Sequence variants of a minibinder against Georgenia pyridoxamine 5'-phosphate oxidase

The target was pyridoxamine 5'-phosphate oxidase from Georgenia, or possibly one domain of it. Its site consisted mainly of β-strands, with a few loop residues, and presented nonpolar, hydroxyl-bearing and charged side chains.

Target sequence: MSLEVLGPRACRRLLDQVSVAWLAHCADGAAHMVPVNVAVHGTEVVVRSAYGRSLTAVVEGRLLTIAAGDFDEETRTGWSVTVTGRAHLIGDELVNPGAPTVDVWADLTSTVPVAVPMTTVTGRRVRR

Starting 64-residue minibinder: MKPETFEKNEDDSEKLIDQIAQALMSKYFPITDPEFIQMFREQARFIAEAAIEFYREEKAARAN

A model of the two together, with the target as the first chain:
Amino acid sequence: MSLEVLGPRACRRLLDQVSVAWLAHCADGAAHMVPVNVAVHGTEVVVRSAYGRSLTAVVEGRLLTIAAGDFDEETRTGWSVTVTGRAHLIGDELVNPGAPTVDVWADLTSTVPVAVPMTTVTGRRVRR
Amino acid sequence: MKPETFEKNEDDSEKLIDQIAQALMSKYFPITDPEFIQMFREQARFIAEAAIEFYREEKAARAN
């Protein structure tokens, strides 16, 4: 059994298979991890708070990390994917004709989605 | 989870990595396989590096 290094396409495919991941950010000298919903859109990961919390105060032009992974105790297989990039609010792009389209209920959820570019993507997998 | 200081020696960085790794692994308790522990520690290191960089940027912005 060995730790396999994943290429960018495998990382994107695994990210597409999960709906929840961790968003890591720093505030007041501490690291915080917040559960988020994720969806891959082009070269970015679209992020929404998993529990309806606004992310706007966290993300304004900041370097953020999305940490996704899964682990199956019965088969002893698992994977991790980490995306780091400078996030931006998708709402500012709604007036642009070429803005990314995401499946959000912005009027219903009162949250603005965030995009994290896949500037740095790393992934590992354990296979038995 | 709380780093003590980002500007101290390497002990503070490893402590932060350990804290983040424990948080990541808490969803799968108990993990004893060293390859899975290594996988989550590597992920924790990337998270810690990003958090430290963000903290440095935040301090610089507030100094204005």
């Amino acid at each position: 059994m060995s730790l396999e290094v994943l290429g960018p396409r495998a990382c994107r495919r695994l990210l597409d298979q999960v709906s929840v991941a961790w968003l890591a950010h720093c505030a007041d000298g501490a690291a915080h991890m917040v559960p988020v919903n994720v969806a891959v859109h082009g070269t970015e990961v679209v992020v929404r708070s998993a529990y309806g919390r606004s992310l706007t105060a966290v993300v304004e032009g900041r370097l953020l990390t999305i940490a996704a992974g899964d682990f199956d105790e019965e088969t002893r297989t698992g994977w991790s994917v980490t995306v780091t990039g400078r996030a931006h609010l998708i709402g500012d792009e709604l007036v642009n004709p070429g803005a990314p389209t995401v499946d959000v209920w912005a009027d219903l959820t009162s949250t603005v989605p965030v995009a994290v570019p896949m500037t740095t993507v790393t992934g590992r997998r354990v296979r038995r | 989870m709380k780093p003590e200081t980002f500007e101290k020696n390497e002990d503070d960085s490893e402590k932060l990595i350990d804290q983040i790794a424990q948080a990541l692994m808490s969803k799968y308790f108990p993990i004893t396989d060293p390859e899975f522990i290594q996988m989550f520690r590597e992920q924790a290191r990337f998270i810690a590096e990003a958090a430290i960089e963000f903290y440095r940027e935040e301090k610089a912005a507030r100094a204005n």

Both the structures and the binding outcomes drawn from them were computed, not measured. Each mutant was made from the running best and compared with it, beginning with the starting design, which could not be placed reliably on the target.

1. Q43N, in helix 2, was predicted to impair binding and was dropped. Asparagine kept the amide on a shorter side chain, but neither design had a dependable binding mode, so contacts could not explain the result.

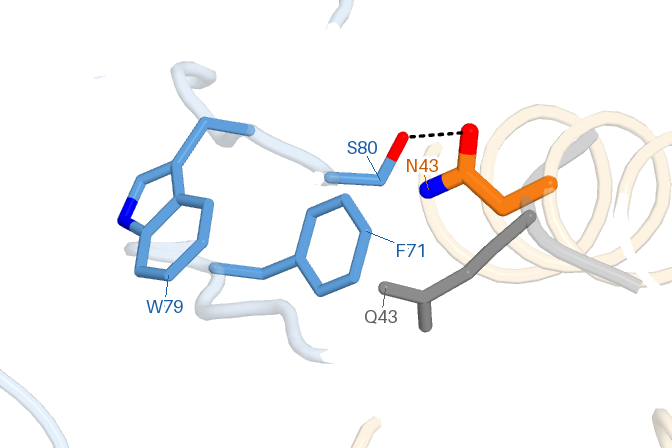
Q43N, superimposed near target Phe71, Trp79 and Ser80, with the old side chain gray, the new one orange and target residues blue. Only one of the repeated predictions is pictured each time, with dashes for its possible hydrogen bonds; the description keeps to bonds found in a majority of the models.

2. A51L, in helix 2, was predicted to improve binding greatly and became the running best. The binder now took a defined position, with Leu51 against target Ala24, His25 and Ala31. Leucine probably supplied a nonpolar anchor that alanine was too short to provide.

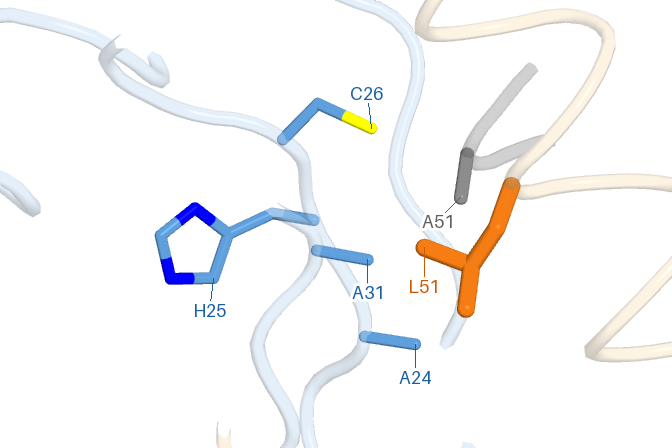
A51L beside target Ala24, His25, Cys26 and Ala31.

3. With E4D/A23G/A61G, predicted affinity fell sharply. The binder's strand lost its backbone hydrogen bond from position 4 to target Met33, and the N-terminus left target Val20 and Pro35. Gly23 in helix 1 only grazed target Trp22, where alanine had packed, and Gly61 in helix 2 lost a marginal contact. Weaker strand pairing and the flexibility of glycine in helices may both have contributed.

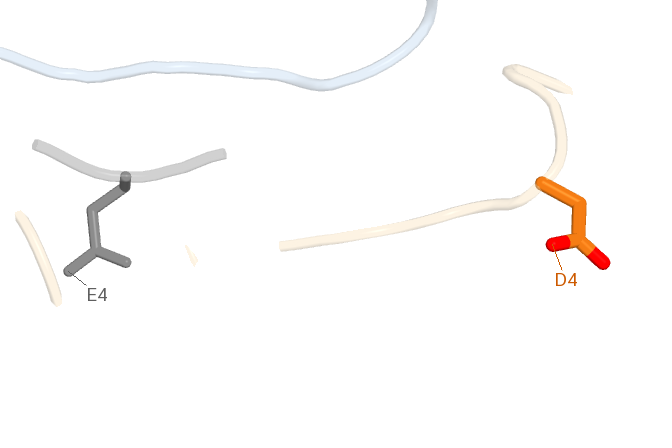
E4D in superimposed binders, with no target residue near enough to be drawn.

4. E57R, in helix 2, left predicted affinity about the same and was not kept. A salt bridge to target Arg86 gave way to neighbouring like charges, which new packing against target Leu63 may have offset.

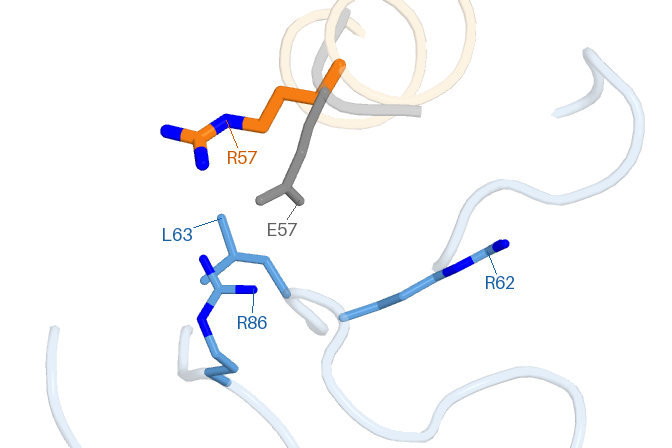
E57R beside target Arg62, Leu63 and Arg86.

5. The helix 2 mutant E35Y/Q38F/F40Y was predicted to bind more weakly. Tyr35 added a hydrogen bond to the backbone of target Met1, and Phe38 lay against target Leu3 as glutamine had. Tyr40 exchanged packing against target Phe71 for contact with target Ser80 and hydrogen bonds to the target backbone at Asp70 and Trp79. These bonds may not have repaid the lost aromatic contact, although no mutation was isolated.

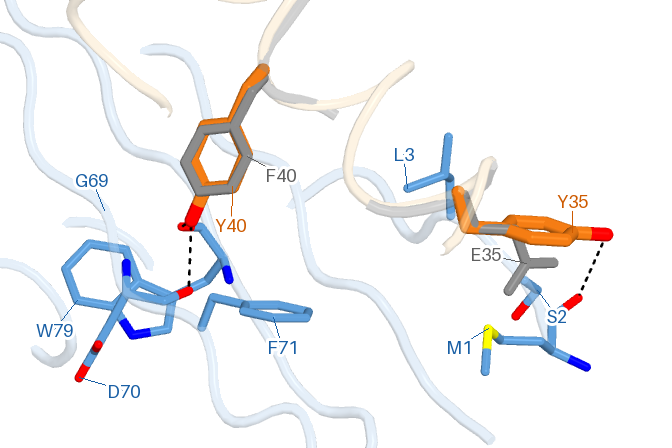
E35Y/F40Y near target Met1, Asp70, Phe71 and Trp79.

6. Q38F/F46N/I47W, also in helix 2, was predicted to impair binding severely. The original residues had touched target Leu3, Thr122, Arg124 and Ala67, whereas the mutant had no reliable placement. Tryptophan may have been too bulky for the space beside target Ala67, but the other mutations could also have been responsible.

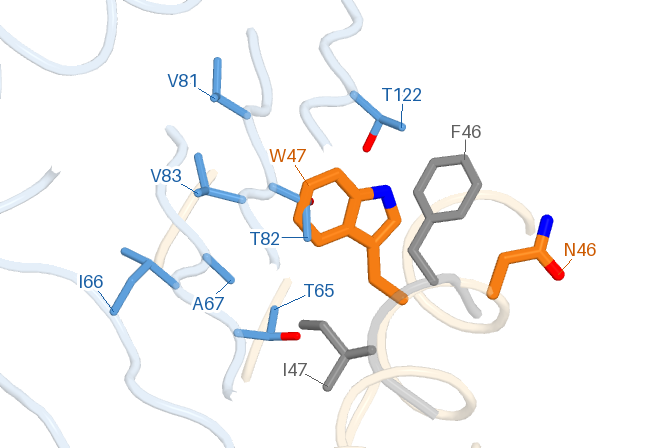
F46N/I47W overlaid on the earlier pose, near target Thr65, Ala67, Thr82 and Thr122.

7. With F36I/F46D/F54G, in helix 2, predicted affinity rose, and all three mutations were carried forward. Phe46 had rested against target Thr122 and Arg124; Asp46 instead made a hydrogen bond to the first and a salt bridge to the second. Ile36 kept contact with target Phe71, Thr77 and Val126, while Gly54 gave up nearly all the packing of phenylalanine. The polar match at position 46 was a plausible source of the gain, but was not tested alone.

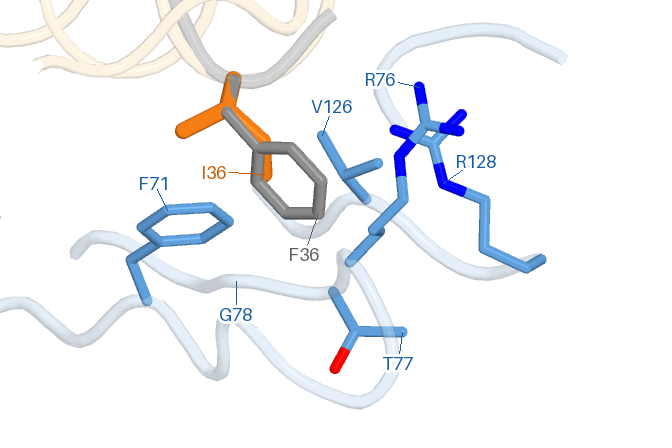
F36I beside target Phe71, Arg76, Thr77 and Val126.

8. L24M/E35M/I36L lowered predicted affinity. In helix 1, residue 24 shifted from target Trp22 to target Met33. In helix 2, Leu36 retained the contacts of isoleucine, while Met35 packed more widely on the target's N-terminus but lost the salt bridge to target Arg128. That loss was at most a partial explanation, since the same bridge proved dispensable in another combination.

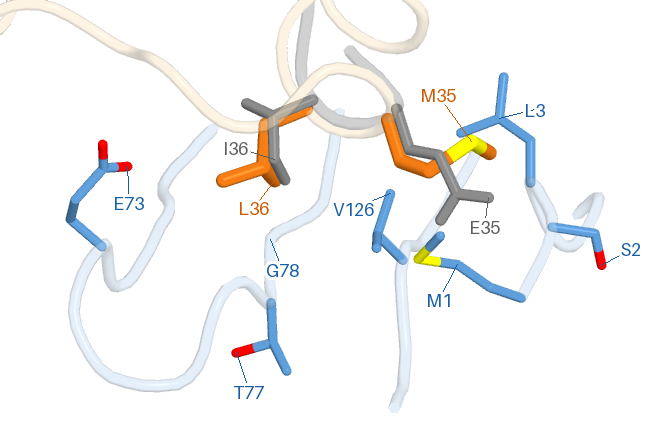
E35M/I36L near target Met1, Leu3, Thr77 and Val126.

9. K27R/E35I/M39W made no clear difference to predicted binding. Arg27 in helix 1 gained a salt bridge to target Asp70, as Ile35 lost the one to target Arg128. Trp39 in helix 2 covered the same patch as methionine and also reached target Phe71. Gains and losses apparently balanced, and the running best stood.

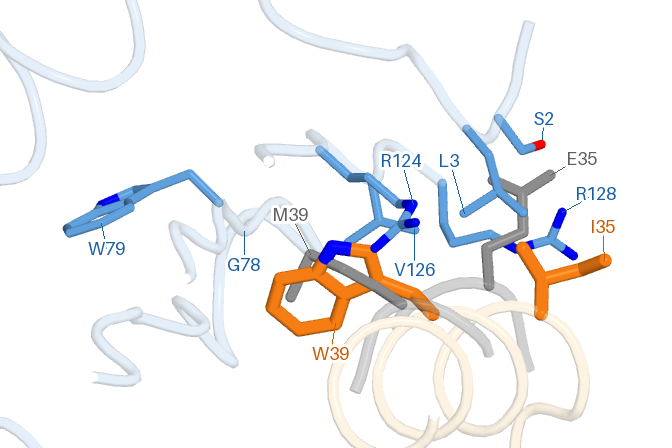
E35I/M39W near target Leu3, Trp79, Val126 and Arg128.

10. T5N/D46E/A50S was predicted to bind about as tightly as the running best and was set aside. Glu46 preserved the interactions of aspartate and added a hydrogen bond to target Thr82, while Ser50 made one to target Thr65. These gains in helix 2 were perhaps cancelled in the strand, where Asn5 lost threonine's hydrogen bond and packing with target His32.

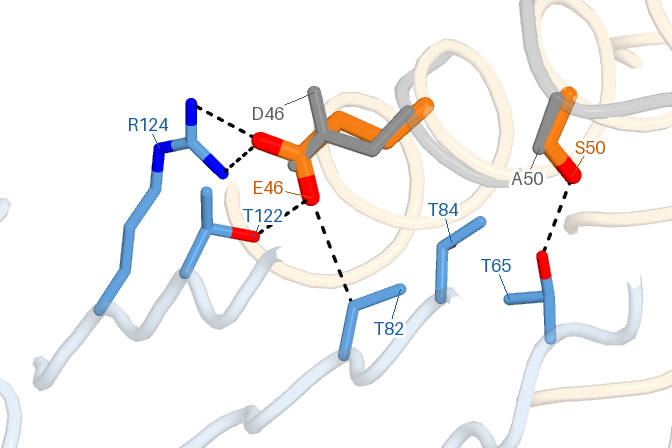
D46E/A50S near target Thr65, Thr82, Thr122 and Arg124.

11. The K8I mutant, altered in the loop after the strand, was predicted to bind more tightly and became the running best. Lysine had only brushed target Gly29, whereas isoleucine settled against target Cys26, Ala30 and Ala31. A branched hydrocarbon probably suited these small nonpolar residues better than a flexible, charged chain.

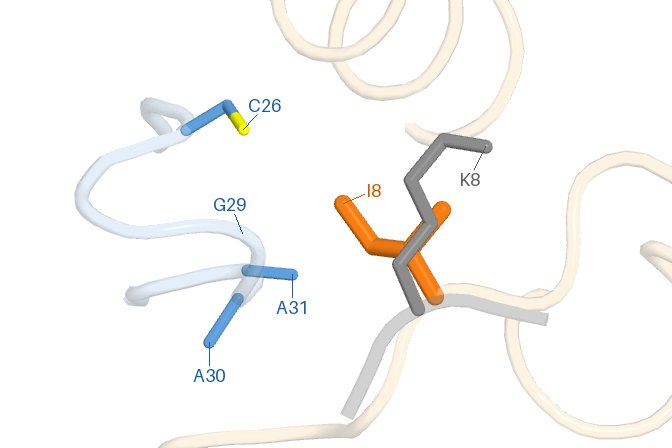
K8I beside target Cys26, Gly29, Ala30 and Ala31.

12. E4Y, in the strand, left predicted affinity essentially unchanged and was not retained. The backbone hydrogen bond to target Met33 persisted. Tyrosine reached target Trp22, but binder Ala23 lost contact with that ring, suggesting an exchange of packing with little net benefit.

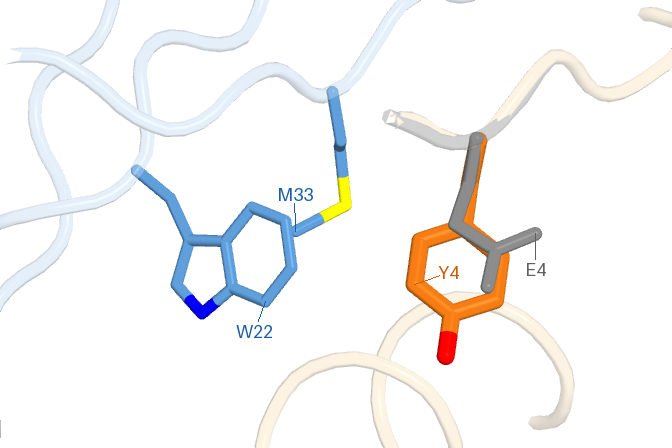
E4Y beside target Trp22 and Met33.

13. E58Y, late in helix 2, was neutral for predicted binding and was not adopted. Tyrosine removed a negative charge close to target Asp28 but gave up hydrogen bonds to the target backbone at Asp28 and Gly29. Binder Arg62 also lost its salt bridge to target Asp28, so any relief of repulsion was probably offset.

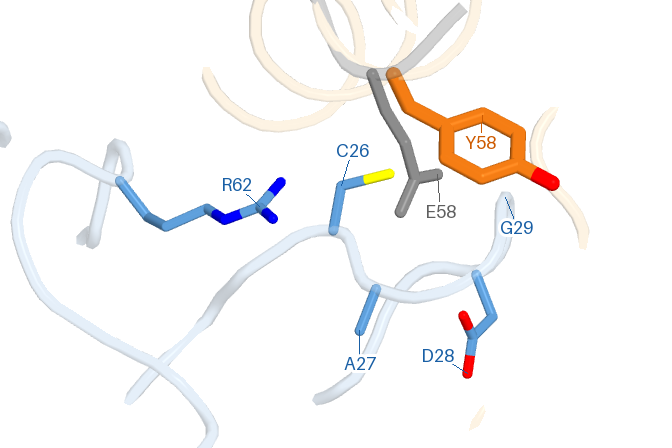
E58Y beside target Ala27, Asp28 and Gly29.

14. With M1A/I36T/L51K, predicted affinity fell steeply, and no dependable binding mode remained. Binder Met1 had covered target Val20, Ala21, Trp22 and Pro35, while Ile36 and Leu51 had held separate, largely nonpolar patches under helix 2. Given the effect of A51L, a charge at position 51 was a likely cause, although all three mutations reduced hydrophobic character.

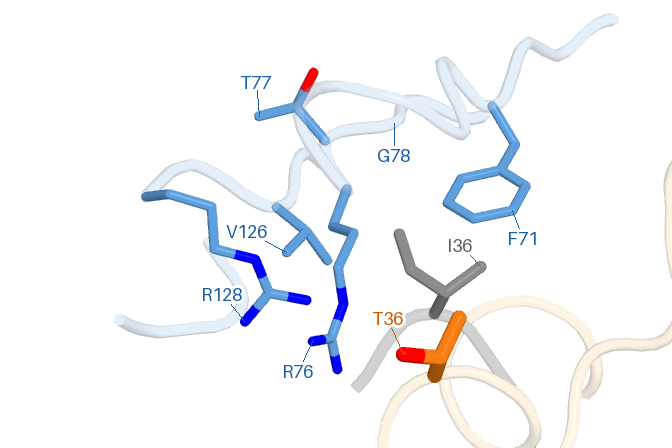
I36T overlaid on the earlier pose, near target Phe71, Thr77 and Val126.

15. E4L had little effect on predicted affinity, and glutamate was kept. Like tyrosine, leucine maintained the backbone bond to target Met33 and met target Trp22 as binder Ala23 lost it, again suggesting a trade.

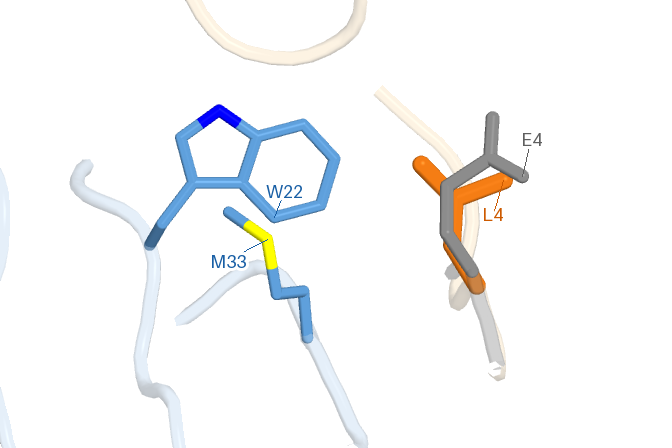
E4L beside target Trp22 and Met33.

16. I31L, in the loop between the helices, was predicted neither to improve nor to impair binding and was not kept. Both isomers lay against target Phe71, which seemed indifferent to their branching.

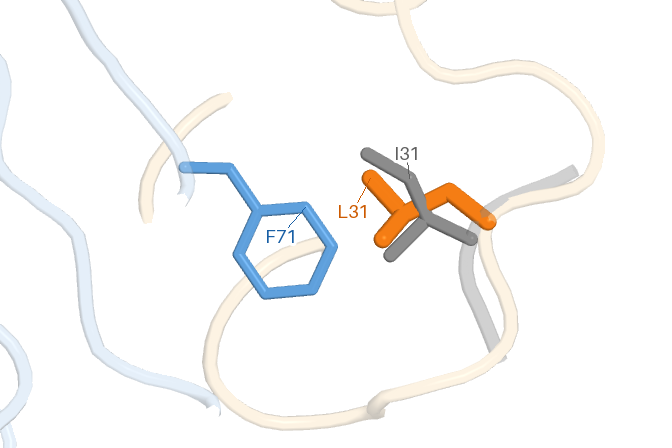
I31L beside target Phe71.

17. After E4A/F6Y/Y28D, predicted affinity stayed level, and the running best was retained. Ala4 and Tyr6 preserved the strand's backbone hydrogen bonds to target Met33 and Ala31. Binder Asp28, in helix 1, lost tyrosine's contacts with target Asp70 and Phe71, but binder Lys27 came against the latter and may have compensated.

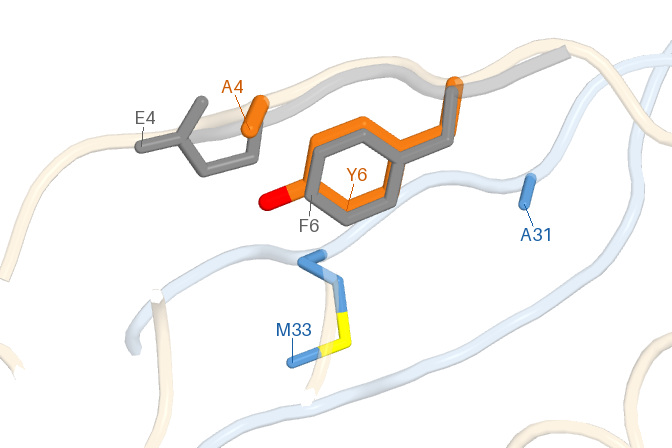
E4A/F6Y beside target Ala31 and Met33.

The best design overall was mutant 11, which carried K8I/F36I/F46D/A51L/F54G. Its interface was modelled with confidence, and it was predicted to bind far more tightly than the starting design.

Final sequence: MKPETFEINEDDSEKLIDQIAQALMSKYFPITDPEIIQMFREQARDIAEALIEGYREEKAARAN

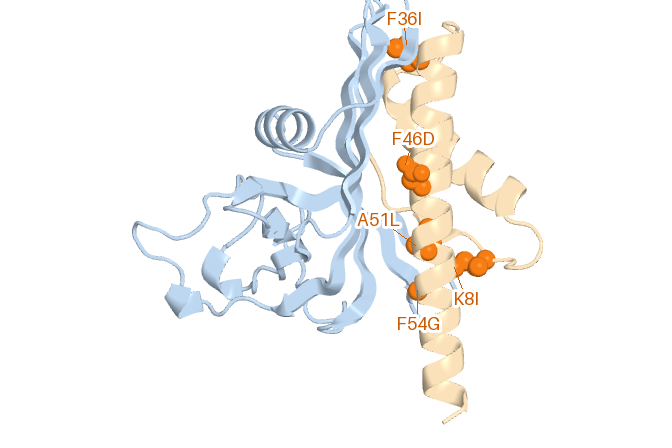
The final complex, with the target pale blue, the binder pale orange and side chains that differ from the start as orange spheres.

The predictions most clearly favoured aliphatic side chains around target Ala24, Cys26 and Ala31, where binder Leu51 and Ile8 each helped as single mutations. Further nonpolar packing came from binder Met1 near target Trp22, and from binder Ile31, Ile36 and Met39 around target Phe71 and Val126. Between these patches, the favoured design was polar: an acidic residue at position 46 faced target Thr122 and Arg124, and binder Gln43, preferred to asparagine, bonded to target Thr82 and the nearby backbone. The binder's strand paired with target Ala31 and Met33 through its backbone and tolerated several side chains at position 4.

The largest predicted losses came from combined mutations, so they argued only tentatively against polar replacements at positions 36 and 51, great bulk at 47, and aspartate at 4 together with glycines at 23 and 61. Extra contacts generally brought no predicted benefit when existing ones were lost in exchange.